# Shaping a nanobody against DsbA

The starting design is a 116-residue nanobody aimed at DSBA oxidoreductase from Pseudomonadota. All structures and outcomes here are computed, not measured. Residues are numbered sequentially along each chain, without an antibody numbering scheme.

Target sequence: MKIYYLFDPLCGWCYGASATLQKLNEIYPLTLTPTGLFYQCGRKMDADFARYAWSNDQRIEKLTDQPFSQAYLENVLQGQGEFNSANSLLALTAVQQIAPEKELTVLVALQKARYVDGLDNADLTVVEQVLHKLNLSQSVPLLSEQSTKVALEQRLQFGQQLAKNCGVQGVPQLIVEKDERLHIVPSQLLYGDVQSLDSYLKGL

Starting nanobody: EVQLVESGGGLVQAGGSLRLFCAASGFTSDDLPWAWLRQAPGKRREWVALIDQFGDTYYADSVKDRFTISRDNAKNTVSLQMNSLKPEDTAIYFCARVQYLAPVLWGQGTQVTVSS

The predicted pose of the binder on its target:
Amino acid sequence: MKIYYLFDPLCGWCYGASATLQKLNEIYPLTLTPTGLFYQCGRKMDADFARYAWSNDQRIEKLTDQPFSQAYLENVLQGQGEFNSANSLLALTAVQQIAPEKELTVLVALQKARYVDGLDNADLTVVEQVLHKLNLSQSVPLLSEQSTKVALEQRLQFGQQLAKNCGVQGVPQLIVEKDERLHIVPSQLLYGDVQSLDSYLKGL
Amino acid sequence: EVQLVESGGGLVQAGGSLRLFCAASGFTSDDLPWAWLRQAPGKRREWVALIDQFGDTYYADSVKDRFTISRDNAKNTVSLQMNSLKPEDTAIYFCARVQYLAPVLWGQGTQVTVSS
């Protein structure tokens, strides 16, 4: 059984699922499979869109109990940054190469930086600070390496092709490969009790 | 494959009204928001209006109280009623399906031209 987790570091619904996925990862190894929803997007937040984004994120908080802080509203949604997951994705790819068992921990820390601490994880300086705090300073030089970018783009191509083959249109998503079959996990299970998700996976 | 097709664009005098329609062909989920975006000559594409999967609506300040977005899940359609049109509303209007904060499926666009 192989479990693919389709995600983007700047997706609030992925942050909403993070608690359940951390608990799931204590039971099953997860293959983090970025799809690039915000990869090199370049879109700036404007005031009208920030109001929608905040309202949507408050709905995520209600459904998941994952906090979206006032600092996130003020410093990220109302800030001058672009929606671009490239730097966070480069960090995850570098970590996958040198300490793959820490990749999910890095993803969760990048999400916490954005949604709790109000630090824009599209910003390279923020990404580097997260890596340093997690004692992964050796990954920081890799963020500027062309080979890391090539590896990231190969991961994105794989994730996008997997999503296409399964008819999946969004993130977060779990896709399970078992007995040469692909199973799409119902998205509601990512936001609930981990035992319900575990029972679903054991029934495949 | 899902395609989005816009209609209802055209030429209109300032102060007039138009109603845009967009239909999805094939399977599409009620769980995704619909949006209208527009692109004026020489400008970036900008958000105009969004209606989420729960029916809540959001508008750019420049169109608030003049434009109304609505959706019909049974027909897989979204519409944009545009009243009190101004020359500044001249643009190509695109409908989109949105995932979280990203437009992920686009139509080809329909031209709206508002003459003074």

The binder's CDR2 lies along a target helix bearing Tyr52, Ser55 and Arg59. In CDR3, Gln99 meets the target loop at Gly170 and Val171, Tyr100 reaches between the target's Cys11–Trp13 stretch and Asp57, and Leu101 sits among the target's Phe38, Phe49, Tyr52 and Phe83. Each trial mutates the running best, initially this design, and is compared with it.

## CDR2 along the helix

What happens when binder Tyr58 changes to Asn? The mutation is predicted to weaken binding. Tyrosine lies against the target's Tyr52 and Ser55 and hydrogen-bonds to the serine, while asparagine keeps only the Tyr52 contact. The shorter side chain probably covers too little of the helix, and Tyr58 stays.

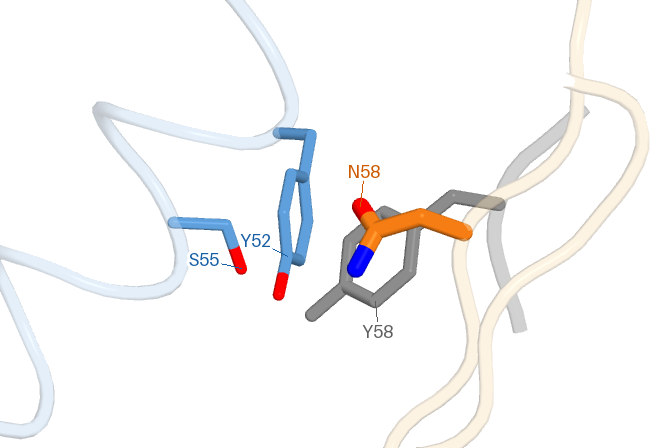
Tyr58 to Asn near target Tyr52 and Ser55, with the old side chain gray, the new one orange and target residues blue. In every panel, a dashed line is a polar contact in that particular model; the description keeps to bonds found in a majority of the models.

How does mutating binder Asp52 to Asn fare? It comes out ahead in the prediction and becomes the running best. Aspartate forms a salt bridge with target Arg59, whereas asparagine finds no lasting partner, and the binder's Ala60 and Asp61 lose contacts too. These losses do not explain the gain.

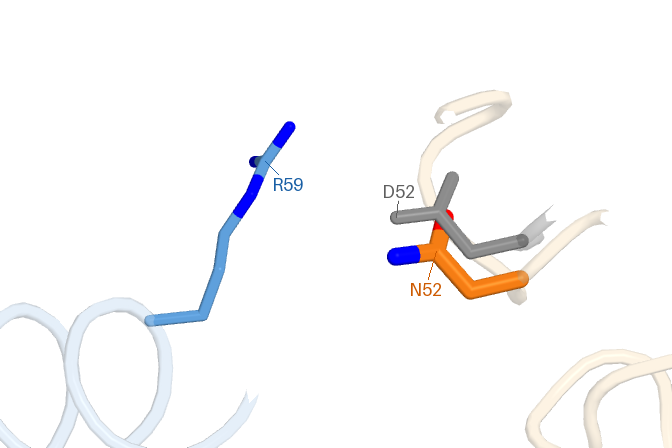
Asp52 to Asn, with target Arg59.

## CDR3 and CDR1 near the aromatic patch

What does binder Tyr100 to Phe do? It underperforms in silico by a wide margin and is dropped. Tyrosine hydrogen-bonds to the target's Asn56, Asp57 and Gly12 backbone. Phenylalanine, lacking the hydroxyl, loses all three bonds and touches only Phe38, Phe49, Tyr52 and Phe83, suggesting that the hydroxyl holds the ring in place.

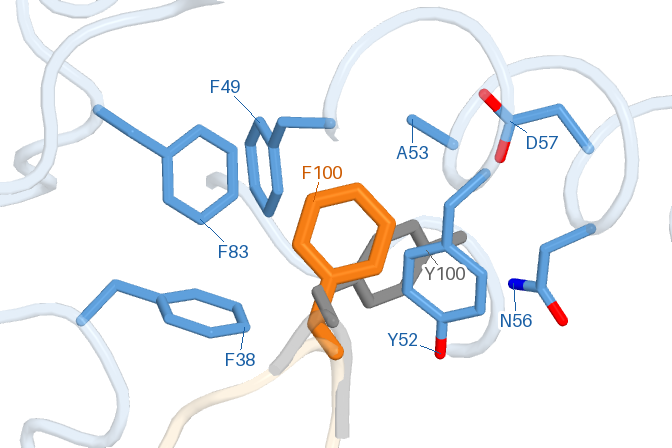
Tyr100 to Phe, with target residues including Phe38, Asn56 and Asp57.

What follows from mutating binder Ala102 to Asp? The design is predicted to bind far worse, so alanine remains. Aspartate keeps the contact with target Phe38 and adds a salt bridge to Arg43, but neighbouring binder Tyr100 loses touch with Gly12. Placing a charge against an aromatic ring may cost more than the bridge returns.

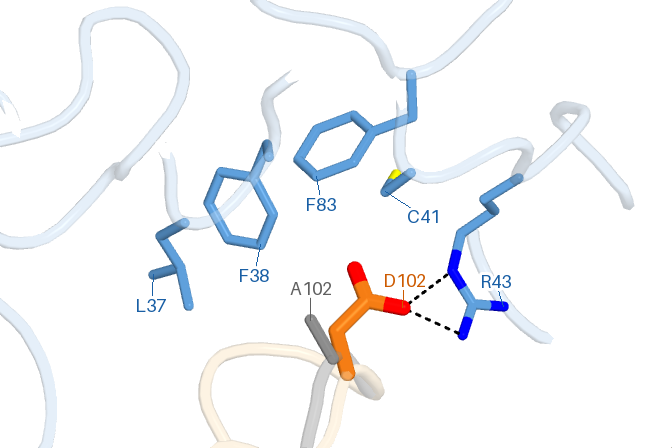
Ala102 to Asp, with target residues including Leu37, Phe38 and Arg43.

And binder Leu101 to Lys? This falls far behind in the prediction and is discarded. Leucine here contacts the target's Arg43, Phe49 and Tyr52. With lysine the modelled arrangement is too uncertain to read, though a positive charge plausibly sits poorly among aromatic rings and an arginine.

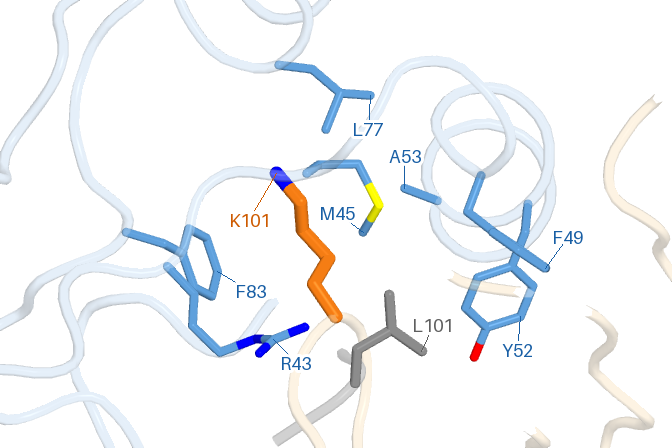
Leu101 to Lys, with target residues including Arg43, Phe49 and Tyr52.

In CDR1, what is the effect of binder Pro33 to Gly? The mutant outperforms the running best in silico and replaces it. Proline only grazes target Tyr52, and glycine makes no consistent contact, but binder Leu50 gains one with target Phe49. A more flexible backbone may let nearby residues settle against the target.

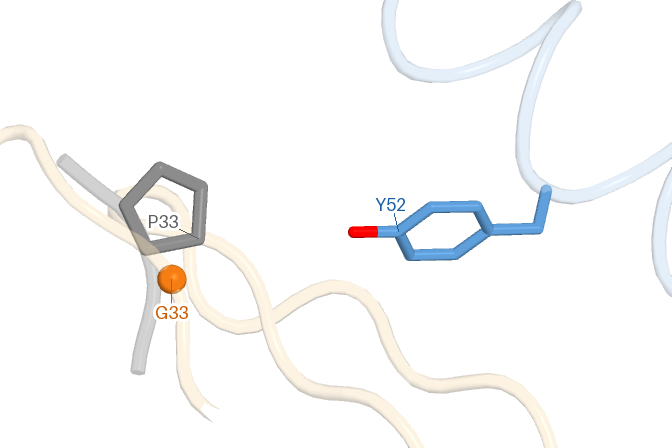
Pro33 to Gly, with target Tyr52.

With Asn52 and Gly33 in place, how does binder Tyr100 to Phe do? It is again predicted to weaken binding sharply and is not kept. The ring gives up the hydrogen bond to target Asp57 and its contacts with Cys11, Gly12, Trp13, Asn56 and Ile60, lying instead in the aromatic patch. The same shift in two backgrounds strengthens the case for the hydroxyl.

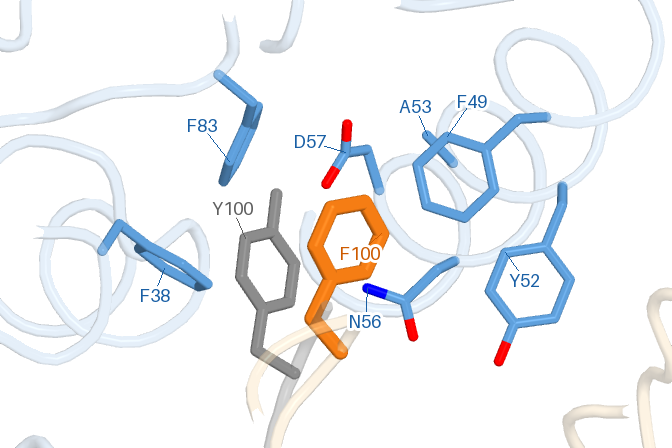
Tyr100 to Phe, with target residues including Phe49, Asp57 and Phe83.

What comes of binder Leu101 to Tyr? The prediction puts it far behind, and leucine stays. Tyrosine retains leucine's contacts with the target's Phe38, Phe49, Tyr52, Ala53 and Phe83 and adds Met45. However, binder Tyr100 parts from target Trp13, and binder Asp56 from target Tyr52. The larger, more polar side chain may displace its neighbours.

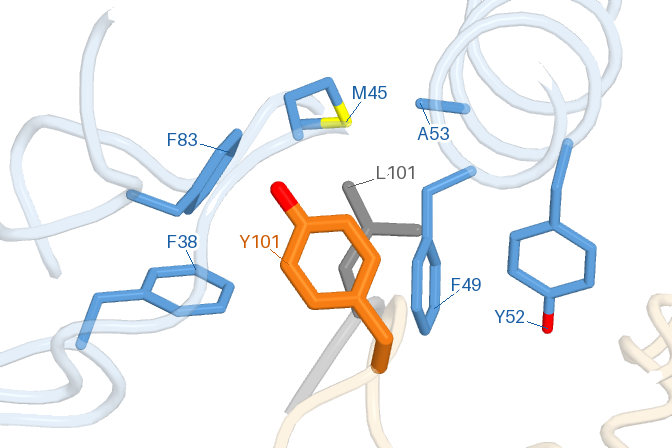
Leu101 to Tyr, with target residues including Phe38, Met45 and Phe49.

How does binder Tyr100 to Trp compare? It underperforms heavily in silico and is set aside. Tryptophan touches the target's Phe38, Ala53, Asn56 and Phe83, but misses the Asp57 hydrogen bond and the Cys11–Trp13 stretch. Its ring can donate a hydrogen bond, yet apparently not from where tyrosine's hydroxyl does.

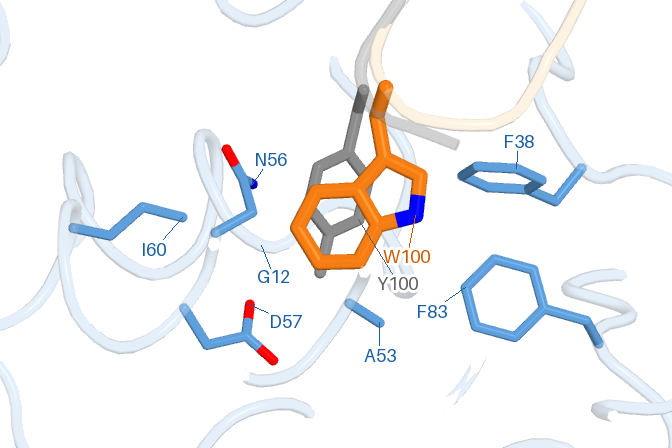
Tyr100 to Trp, with target residues including Gly12, Phe38 and Asp57.

What about binder Leu101 to Asp? Predicted binding is much worse, so the running best is unchanged. Aspartate forms a salt bridge with target Arg43 and still touches Phe49, but loses Phe38, Tyr52, Ala53 and Phe83. Together with lysine and tyrosine, this points to a site that prefers a medium-sized, nonpolar side chain.

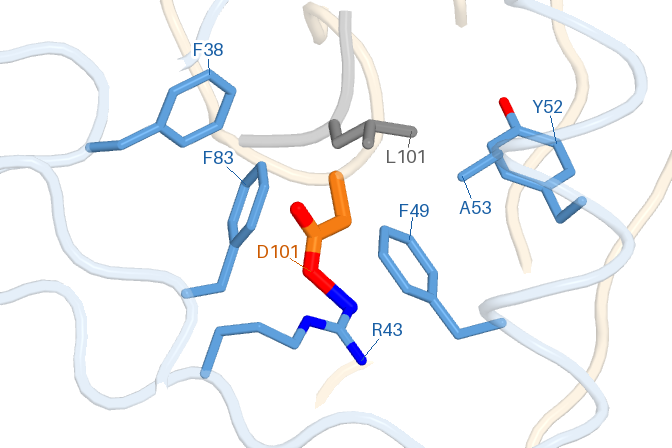
Leu101 to Asp, with target residues including Phe38, Arg43 and Phe49.

## The target loop from Gln169 to Val171

What changes with binder Leu32 to Val? The design comes out behind in the prediction, and Leu32 is retained. Leucine rests against target Gln169, while valine has no regular partner. Being one carbon smaller, it probably falls short of the loop.

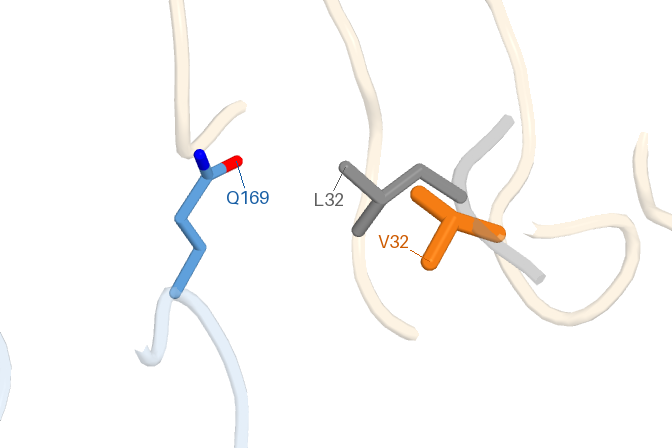
Leu32 to Val, with target Gln169.

What changes with binder Gln99 to Asn? This mutation is predicted to strengthen binding and joins the running best. Asparagine touches target Val171 less, but keeps the hydrogen bond to its backbone and the contacts with Leu37 and Gly170. Binder Thr28 also gains a hydrogen bond to target Gln169. The shorter amide may let CDR1 sit more favorably against this loop.

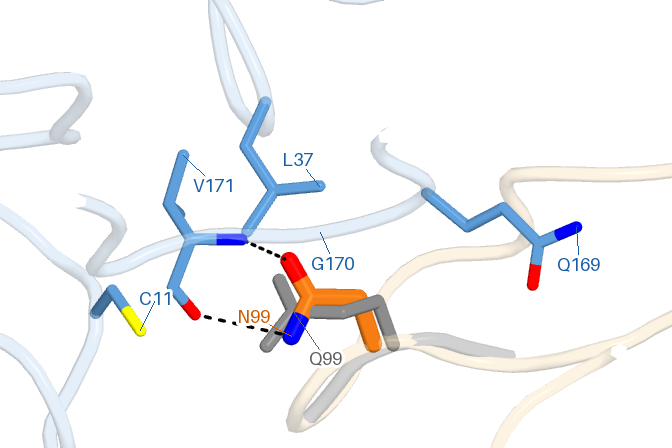
Gln99 to Asn, with target residues including Leu37, Gly170 and Val171.

## CDR2 from Asp46 to Leu63 on the target

In this background, what does reverting binder Asn52 to Asp do? It underperforms in silico, so asparagine stays. Asparagine now lies against target Tyr52 and hydrogen-bonds to target Asn56. Aspartate merely brushes both and does not recover its Arg59 salt bridge. Both directions of the swap favor the neutral amide, perhaps because it can donate a hydrogen bond.

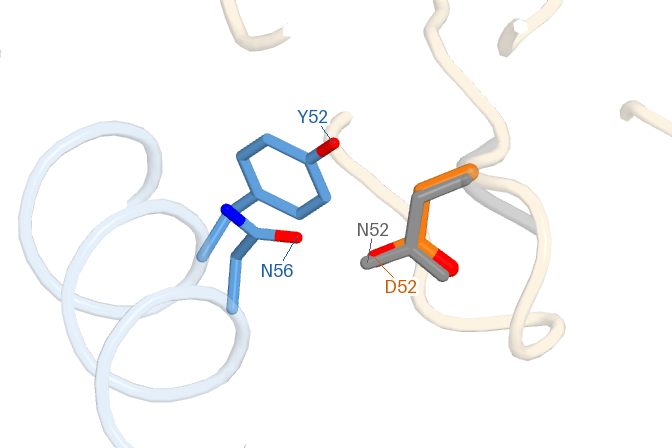
Asn52 to Asp, with target Tyr52 and Asn56.

How does binder Tyr58 to Arg turn out? It is predicted to bind worse and is not carried forward. Tyrosine now hydrogen-bonds to target Asp46 and contacts Asp48, Phe49 and Tyr52. Arginine keeps only Tyr52, pairing with neither aspartate. As with asparagine, losing the broad ring seems to leave this surface poorly covered.

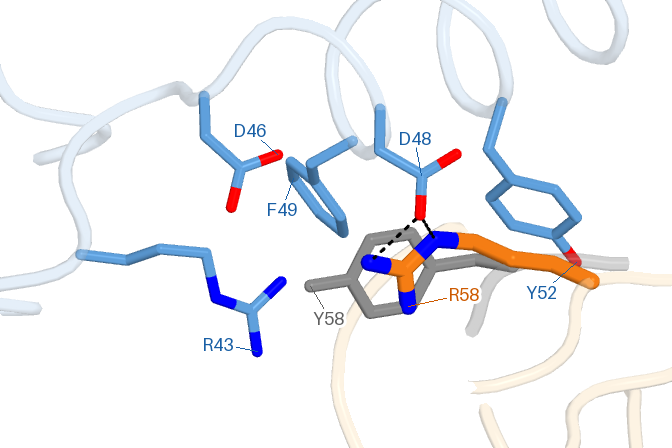
Tyr58 to Arg, with target residues including Asp46, Asp48 and Tyr52.

And binder Phe54 to Glu? The mutant trails the running best in the prediction and is dropped. Phenylalanine spans the target's Trp13, Arg59 and Leu63. Glutamate keeps only Arg59, forming a salt bridge while binder Asp56 loses its own to that arginine. It appears to trade one bridge for another at the cost of nonpolar contact.

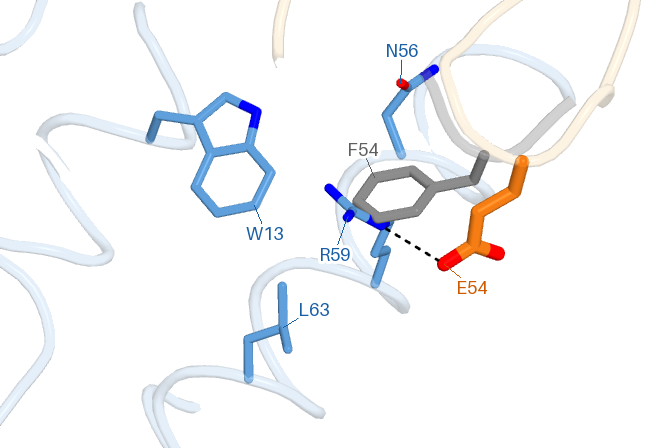
Phe54 to Glu, with target Trp13, Asn56, Arg59 and Leu63.

## The whole interface

The overall best design carries Pro33 to Gly, Asp52 to Asn and Gln99 to Asn. It far outperforms the starting design in silico, and its interface is modelled with confidence.

Final nanobody: EVQLVESGGGLVQAGGSLRLFCAASGFTSDDLGWAWLRQAPGKRREWVALINQFGDTYYADSVKDRFTISRDNAKNTVSLQMNSLKPEDTAIYFCARVNYLAPVLWGQGTQVTVSS

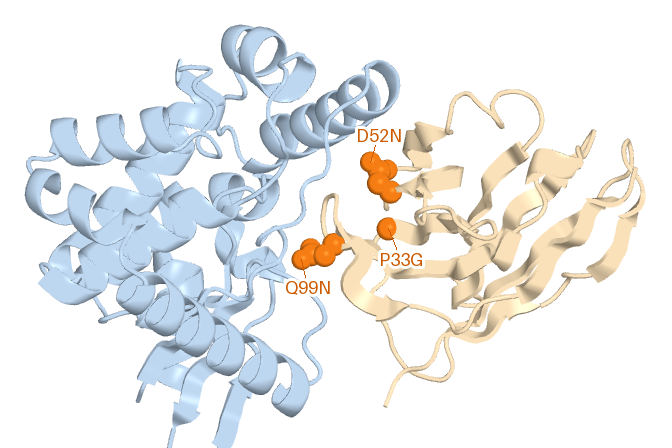
The final complex, with the target pale blue, the binder pale orange and side chains that differ from the start as orange spheres.

The predictions favor a binder anchored by CDR3: tyrosine at 100 to hydrogen-bond with target Asp57, leucine at 101 among the target's aromatic rings, and small, nonpolar alanine at 102 beside target Phe38. Asparagine at 99 suits the backbone of target Val171.

Around that core, they favor aromatic rings at binder positions 54 and 58, a neutral amide at 52, leucine at 32 to reach target Gln169, and glycine over proline at 33. They argue against replacing Tyr100 with another aromatic, enlarging or charging position 101, and exchanging nonpolar side chains for salt bridges to the target's Arg43 or Arg59.